The target is a DUF2325 domain-containing protein from Bacillaceae, possibly just one domain of it. The site on it combines a strand, the loop leading into that strand, and nearby helices. The binder is a nanobody (VHH), numbered sequentially along its chain rather than by an antibody scheme.

Target sequence: MRKVVAVIGGSQKQTYKKIGEKYGVQILFHSGKNGSKKELQNVVKKADCCVLLLGACGHVSMDLVKIACKKQGKELLFHNGFGASGAIQRCVNHLNQIA

Starting nanobody: QVQLQESGGGLVQAGGSLRLSCAASGGTFIIEYMAWFRQAPGKAREFAAGIDVDTGTTDYEDSVKGRFTISRDNAKNTMYLQMNSLKPEDTAVYYCAAHIEIITGGGSDGGIRIYWGKGTQVTVSS

In silico complex, binder last:
Amino acid sequence: MRKVVAVIGGSQKQTYKKIGEKYGVQILFHSGKNGSKKELQNVVKKADCCVLLLGACGHVSMDLVKIACKKQGKELLFHNGFGASGAIQRCVNHLNQIA
Amino acid sequence: QVQLQESGGGLVQAGGSLRLSCAASGGTFIIEYMAWFRQAPGKAREFAAGIDVDTGTTDYEDSVKGRFTISRDNAKNTMYLQMNSLKPEDTAVYYCAAHIEIITGGGSDGGIRIYWGKGTQVTVSS
């Protein structure tokens, strides 16, 4: 019953996973740089909460994530800059509020 | 907060038509996108149609394209789904969804929250 947090953007996959372990969530990472539509749709499908790292995500990938969230009925958080710890914490807090 | 109220569902013969309405109310909000989702018995909730509030751009799932038309009236808080040439496989609970931009102050980041209606049953008999 572990929640899944998708982090879209950046390059620090293992760091994000360690932060997720701290909060008891699974991290699903996508760099946001190679923008495959199908790839990003699958990431959104698997996630309970999505966060875009706005300063570390390609424009095409960002648009594809927004569209996927709209069509899948998924909420999306925006996070300025590269600080993944804060972004993951925001998703965790959000998930706790709606649980 | 935002409340969404669907209406217009019911029982209809195959080949018939229905028009669903979704009224949004309850305080101050900025709606970025509105959509209809549907959930058939034993299946996951699926996107059917959506409309971008600012541009009016519409989008449809392939199975309803050409048969369903999403629109929004001058009030900007009411969305419609005209469903023509209905088929038994269109039988589902139809949910209105509103994507609302959350605006936060002091150094925080925004996001998009989704508010859902309670759903309205559409049943298409053969």
């Amino acid at each position: 019953m572990r929640k899944v947090v998708a982090v879209i953007g950046g390059s620090q996959k293992q760091t994000y996973k360690k932060i997720g372990e701290k909060y008891g969530v699974q991290i699903l990472f996508h760099s946001g740089k190679n923008g495959s539509k199908k790839e990003l749709q699958n990431v959104v499908k698997k996630a309970d909460c999505c966060v875009l790292l706005l300063g570390a995500c390609g424009h095409v990938s960002m648009d594809l994530v927004k569209i996927a969230c709209k069509k899948q009925g998924k909420e999306l958080l925006f996070h300025n800059g590269f600080g993944a710890s804060g972004a993951i914490q925001r998703c965790v807090n959000h998930l706790n509020q709606i649980a | 907060q935002v409340q969404l109220q669907e209406s217009g569902g019911g029982l209809v013969q195959a080949g018939g038509s229905l028009r669903l309405s979704c009224a949004a109310s309850g305080g101050t909000f900025i709606i970025e996108y509105m959509a209809w989702f549907r959930q058939a018995p034993g299946k996951a909730r699926e996107f059917a149609a959506g409309i971008d509030v600012d541009t009016g751009t519409t989008d449809y799932e392939d199975s309803v394209k050409g048969r369903f038309t999403i629109s929004r009236d001058n009030a900007k808080n009411t969305m419609y789904l005209q469903m023509n040439s209905l088929k038994p496989e269109d039988t589902a609970v139809y949910y209105c969804a509103a994507h609302i931009e959350i605006i936060t102050g002091g150094g925080s980041d925004g996001g998009i929250r989704i508010y859902w209606g309670k759903g309205t049953q559409v049943t298409v008999s053969s």

All structures and binding outcomes here come from computation, and none from experiment. Each variant is built on and compared with the working design, the best one up to that point.

In the starting model, the binder's CDR3 runs along the target's strand from L76 to N80, with D109 forming a salt bridge to target R90. The binder's Y33 and H99 rest on target K70, its D59 pairs with target K71, and its framework residues F37, F47 and W116 cover the target from K71 to G73.

The first variant, I114->E in CDR3, is a far poorer predicted binder. Isoleucine lies against target G73, K74 and E75, and its backbone hydrogen-bonds to E75. With glutamate, the model cannot place the binder reliably. Losing a nonpolar surface while bringing a negative charge near E75 is a plausible cause.

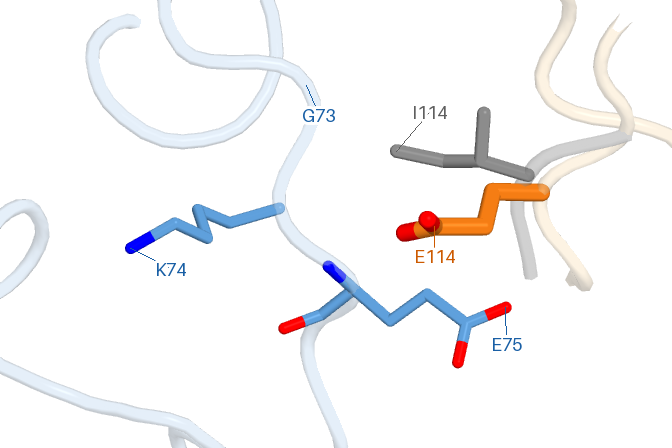
I114->E laid onto the earlier pose beside target G73, K74 and E75, with the old side chain gray, the new one orange and the target's residues blue. Here and below, any dashes link polar atoms that lie close in one sampled model; the text goes by what most predictions agree on, which may be fewer bonds.

G110->Y with I114->S is predicted to weaken binding. The binder's G110 makes backbone hydrogen bonds to target F78 and R90, and the variant has no dependable pose. Tyrosine may crowd those bonds, or serine may be too small and polar to cover the target's loop. The two effects cannot be separated.

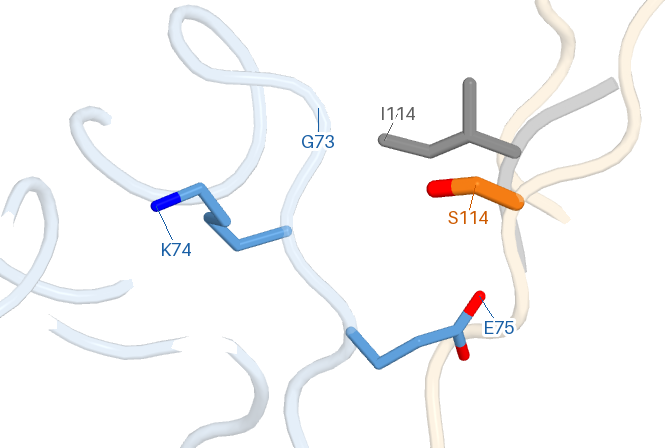
I114->S with target G73, K74 and E75.

With G111->K, the binder is much less likely to bind, by the model. This CDR3 glycine only grazes target L76, L77 and F78, and the lysine variant settles into no clear pose. The few original contacts do not explain so large a loss.

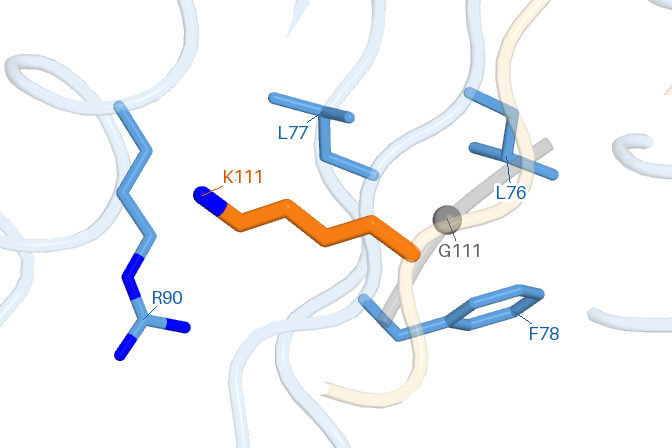
G111->K with target L76, L77, F78 and R90.

H99->E is predicted to weaken binding greatly. Histidine, at the base of CDR3, leans on target K70. Glutamate might seem a natural partner for lysine, yet the pose becomes uncertain. The position may need a ring against the lysine's hydrocarbon stem more than it needs an opposite charge.

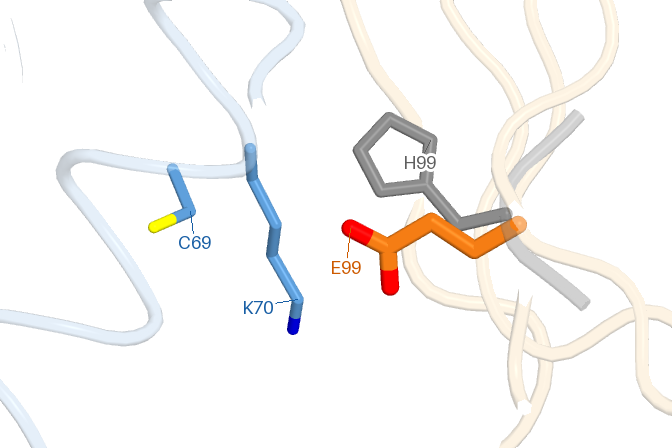
H99->E laid onto the earlier pose, with target C69 and K70.

Under I112->P, the modelled interface deteriorates sharply. The binder's I112 pairs backbone to backbone with target L76 and packs against F78. Proline has no amide hydrogen to donate and fits strands poorly, which may be why no convincing pose remains.

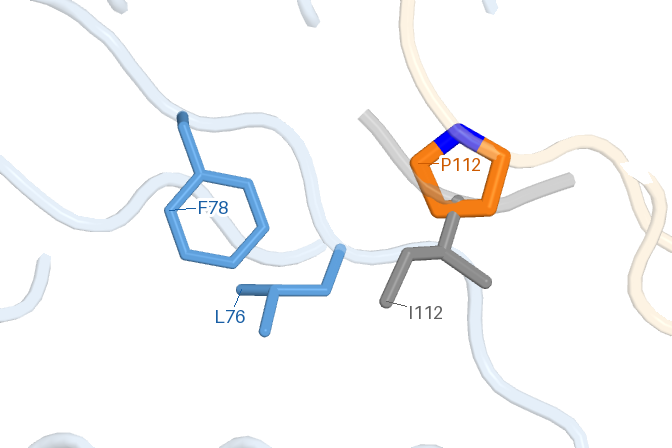
I112->P with target L76 and F78.

R113->V gives a better predicted binder. Arginine lies against target E75 without forming a salt bridge. Valine keeps that contact and adds target H94, while the binder's S108 now meets target N80. A compact, strand-favoring side chain may suit this spot better than an unpaired arginine. The mutation enters the working design.

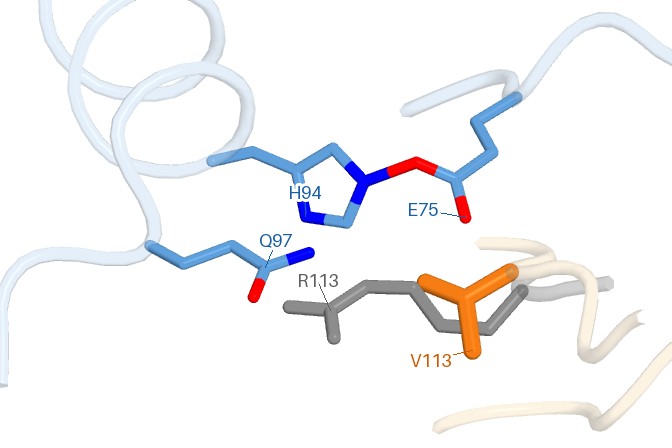
R113->V with target E75, H94 and Q97.

D109->H leaves predicted binding about the same. In the working design, this aspartate hydrogen-bonds to target H79 and the backbone of N80. Histidine only rests on N80, and the binder's S108 loses its own contact there. Those hydrogen bonds appear dispensable, though D109 stays.

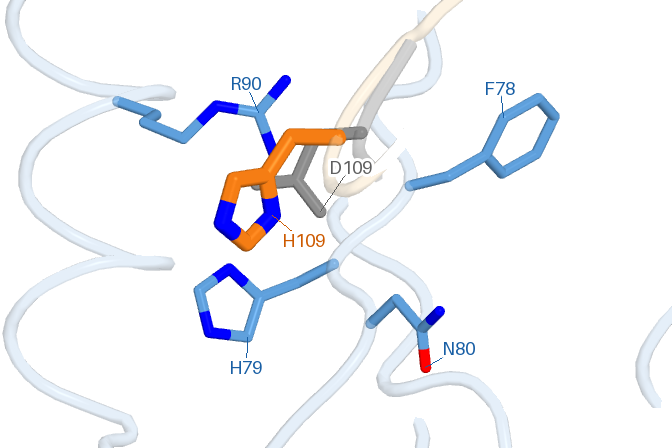
D109->H with target F78, H79, N80 and R90.

With I112->L, the modelled interface improves. Leucine keeps the backbone pairing with target L76 but gives up the contact with F78. Elsewhere, the binder's E32 reaches target K70 and its H99 hydrogen-bonds to the backbone of target K74, while its I114 slips off K74. Leucine's different branching may let neighboring residues settle better. It is carried forward.

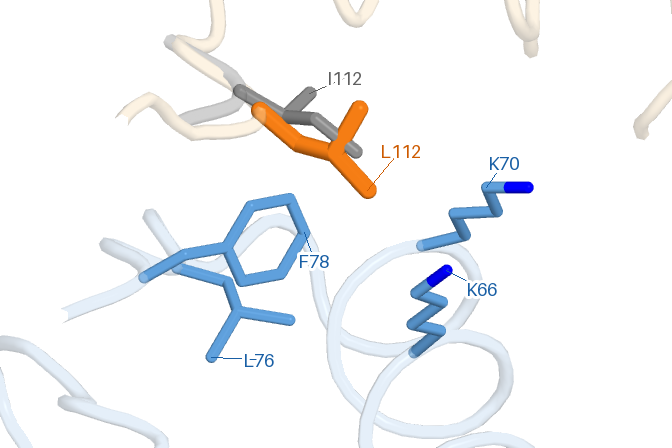
I112->L with target K66, K70, L76 and F78.

Predicted binding is far weaker for Y33->R, in CDR1. Tyrosine sits against target K70, and with arginine the model finds no trustworthy arrangement. The likely problem is trading an aromatic face for a positive charge next to the target's K70 and K71.

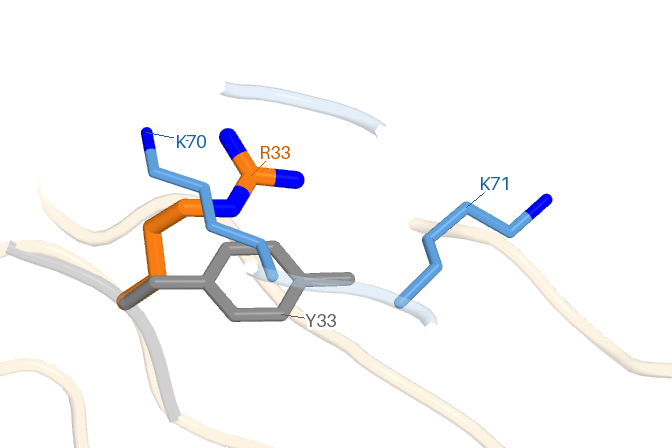
Y33->R laid onto the earlier pose, with target K70 and K71.

I114->V makes little difference to predicted binding. Valine keeps both the packing and the backbone hydrogen bond with target E75. It loses target G73, which the binder's H99 picks up along with a hydrogen bond to the backbone of target C69. A smaller branched, nonpolar residue seems sufficient, but the working design keeps isoleucine.

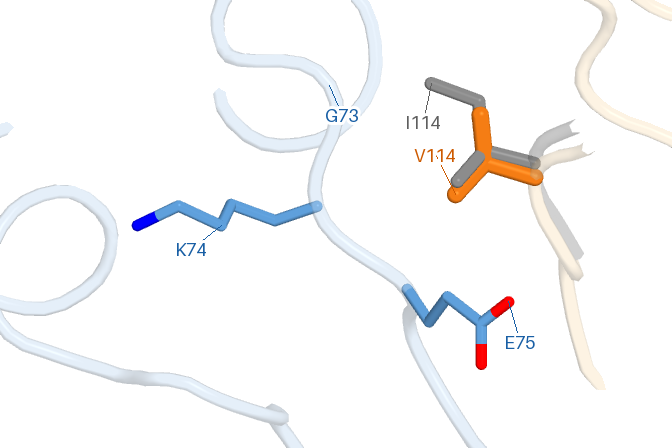
I114->V with target G73, K74 and E75.

S108->R together with G111->I is predicted to strengthen binding. Arginine still lies on target N80, though without serine's hydrogen bond. Isoleucine packs against target L77 and H94, where glycine offered almost nothing, and the binder's V113 gives up H94. The binder's E32 also gains a salt bridge to target K66, and its E101 and D109 pack against target F78 and R90, respectively. Filling the space at 111 is an appealing explanation, but neither mutation is tested alone. Both are kept.

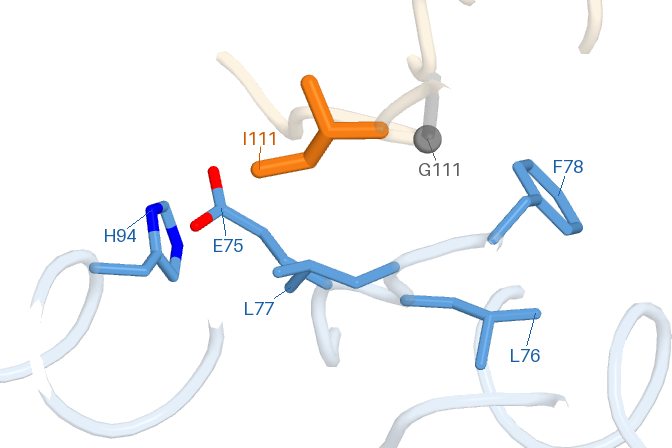
G111->I with target E75, L76, L77, F78 and H94.

G110->A makes a poorer predicted binder. Alanine preserves the backbone pairing with target F78 but loses the hydrogen bond to R90. Contacts shift around it: the binder's T104 meets target R90, while its E32 and E101 stop packing on target K70 and F78. Even a methyl group may disturb how this part of CDR3 sits.

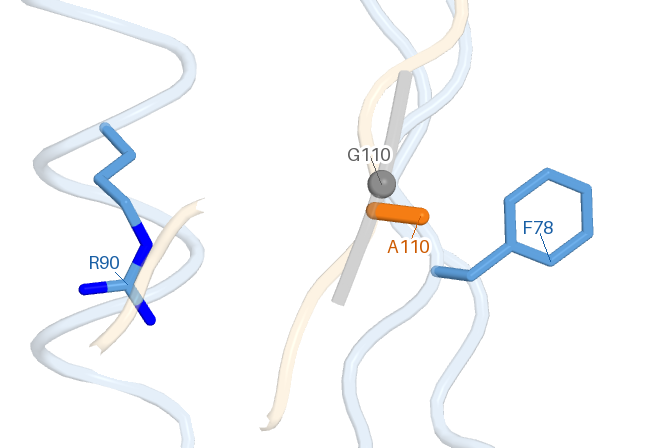
G110->A with target F78 and R90.

After I111->R, the binder is about as likely to bind, by the model. Packing against target L77 and H94 gives way to a salt bridge with E75 and a hydrogen bond to H94, and the binder's E32 loses its bridge to target K66. Polar contacts apparently compensate for nonpolar ones. Positive charge alone therefore seems not to explain the earlier lysine result, which arose in a different design. I111 remains.

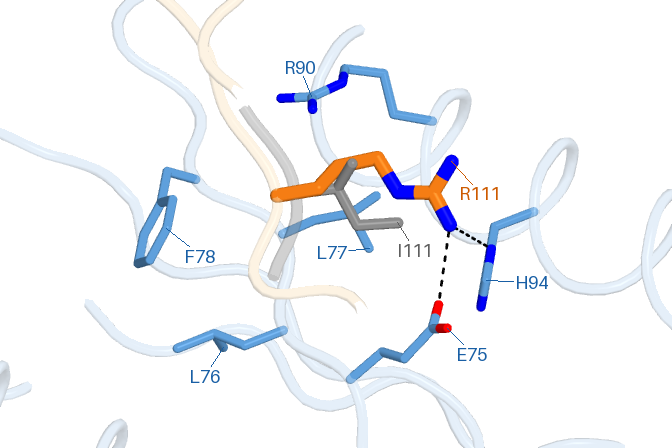
I111->R with target E75, L76, L77, F78, R90 and H94.

Predicted binding is stronger with H99->F. Both rings lie against target K70, and no new contact accounts for the gain. Phenylalanine may simply be a more hydrophobic partner for the lysine's stem, which would also fit the glutamate result. F99 joins the working design.

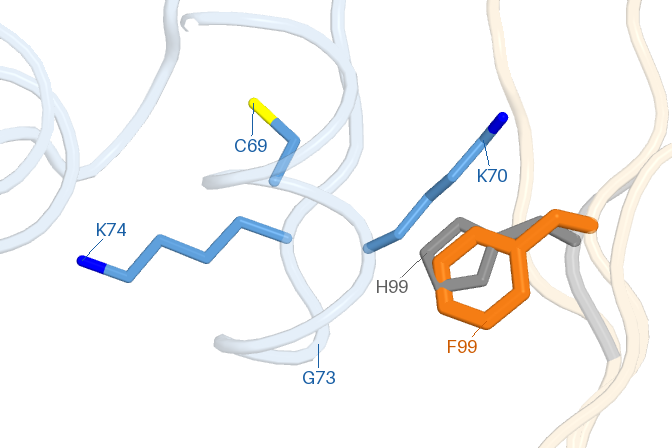
H99->F with target C69, K70, G73 and K74.

The pair E32->K and G110->S leaves the modelled interface about as good as before. In CDR1, glutamate forms salt bridges with target K66 and K70, whereas lysine makes no lasting contact. Serine holds the backbone pairing with target F78 but drops the bond to R90. The binder's T104 moves onto target R90, and its D109 shifts toward target L77 and H79. These rearrangements may offset the losses, so neither E32's bridges nor glycine at 110 looks indispensable. Neither mutation is adopted.

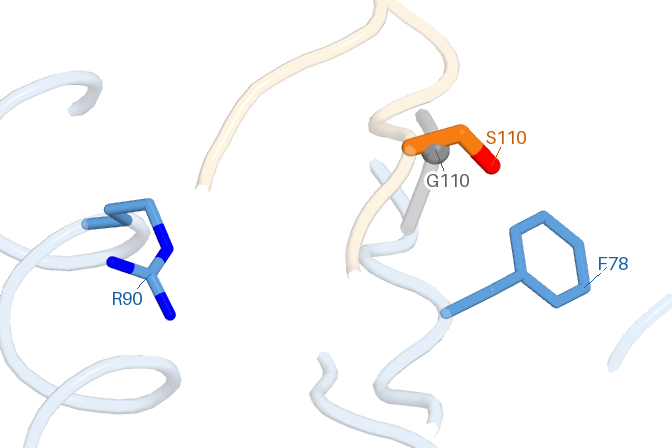
G110->S with target F78 and R90.

E32->S with V113->I yields a much poorer predicted binder. Serine loses the bridges to target K66 and K70, and isoleucine hardly reaches target E75. The binder's D109 and G110 also lose contacts with target R90, and its D59 stops packing on target K71, despite a few gains along the target's strand. Since the previous variant tolerates losing the E32 bridges, that loss alone is an unlikely explanation. Isoleucine or the combination may be responsible.

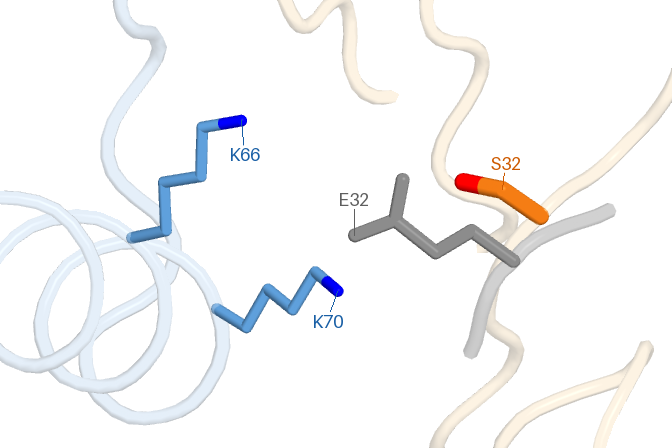
E32->S with target K66 and K70.

The modelled interface improves with E101->D and V113->R. The shorter aspartate in CDR3 keeps the salt bridge to target K66 but no longer touches F78. Arginine, the original residue at 113, now forms a salt bridge with target E75, and the binder's I111 leaves target H94. The reshaped CDR3 may allow a charge pairing that the starting design lacks, although the credit cannot be divided between the mutations. Both are carried forward.

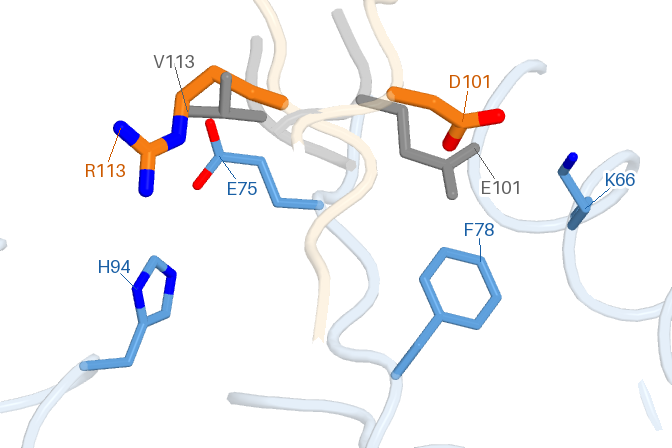
E101->D and V113->R with target K66, E75, F78 and H94.

For L112->G, predicted binding is much weaker. Glycine retains the backbone pairing with target L76 but loses the packing that leucine now makes on K70. The binder's E32 and D101 both lose their bridges to target K66. Backbone bonds alone seem insufficient here, and the side chain probably holds the surrounding contacts in place.

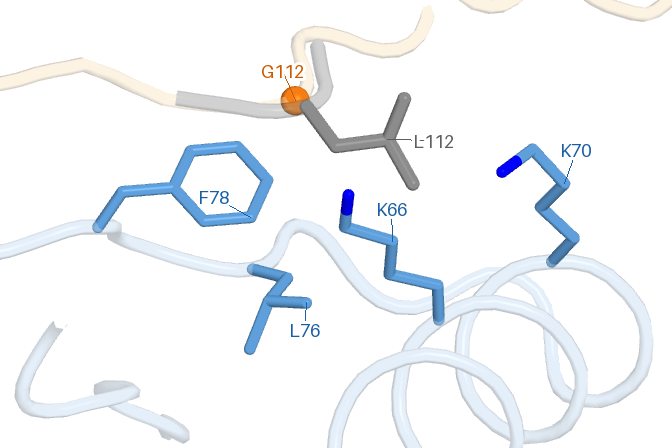
L112->G with target K66, K70, L76 and F78.

R108->T plus R113->K has no clear effect on predicted binding. Threonine rests on target N80 as arginine does, and lysine keeps the salt bridge to target E75 while also packing against it. This suggests that 108 is permissive and that either basic residue can serve at 113. The working design is unchanged.

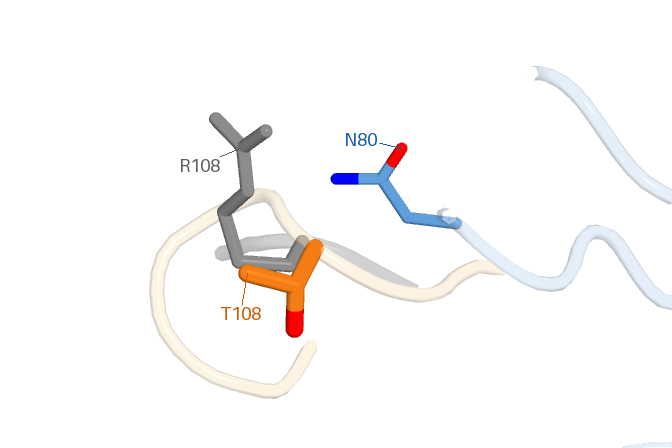
R108->T with target N80.

The best design overall is the one reached with E101->D and V113->R. It is a far better predicted binder than the start, and its interface is modelled with confidence. Its net mutations are H99->F, E101->D, S108->R, G111->I and I112->L, with 113 back at arginine.

Final nanobody: QVQLQESGGGLVQAGGSLRLSCAASGGTFIIEYMAWFRQAPGKAREFAAGIDVDTGTTDYEDSVKGRFTISRDNAKNTMYLQMNSLKPEDTAVYYCAAFIDIITGGGRDGILRIYWGKGTQVTVSS

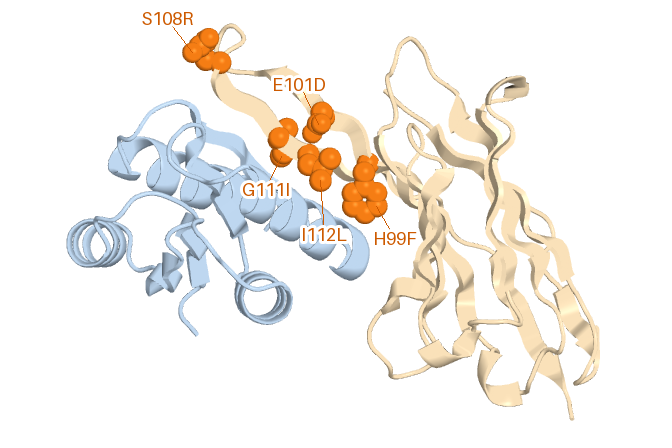
The whole final complex, with the target pale blue, the binder pale orange and the side chains that differ from the start as orange spheres.

Against this target, the predictions favor a CDR3 that pairs its backbone with target L76 and F78 through binder positions 112 and 110. Glycine is the safest choice at 110, and leucine is the best tried at 112. Around target K70, they favor aromatic rings at binder positions 33 and 99, while the target's G73 to E75 loop suits isoleucine or valine at 114.

Charge pairs surround this core in the final model. The binder's E32, D59 and D101 meet the target's helical lysines, and its D109 meets target R90, though E32 and D109 are each replaced in a variant without a predicted cost. Arginine or lysine at binder position 113 pairs with target E75 in the later designs, whereas valine is preferred in the starting one. Binder position 111 accepts isoleucine or arginine, and 108 appears flexible.

The predictions argue against proline or glycine at binder position 112, glutamate at 99 or 114, arginine at 33, alanine at 110 and, at least in the starting design, lysine at 111. They also disfavor serine at 32 combined with isoleucine at 113, and tyrosine at 110 combined with serine at 114.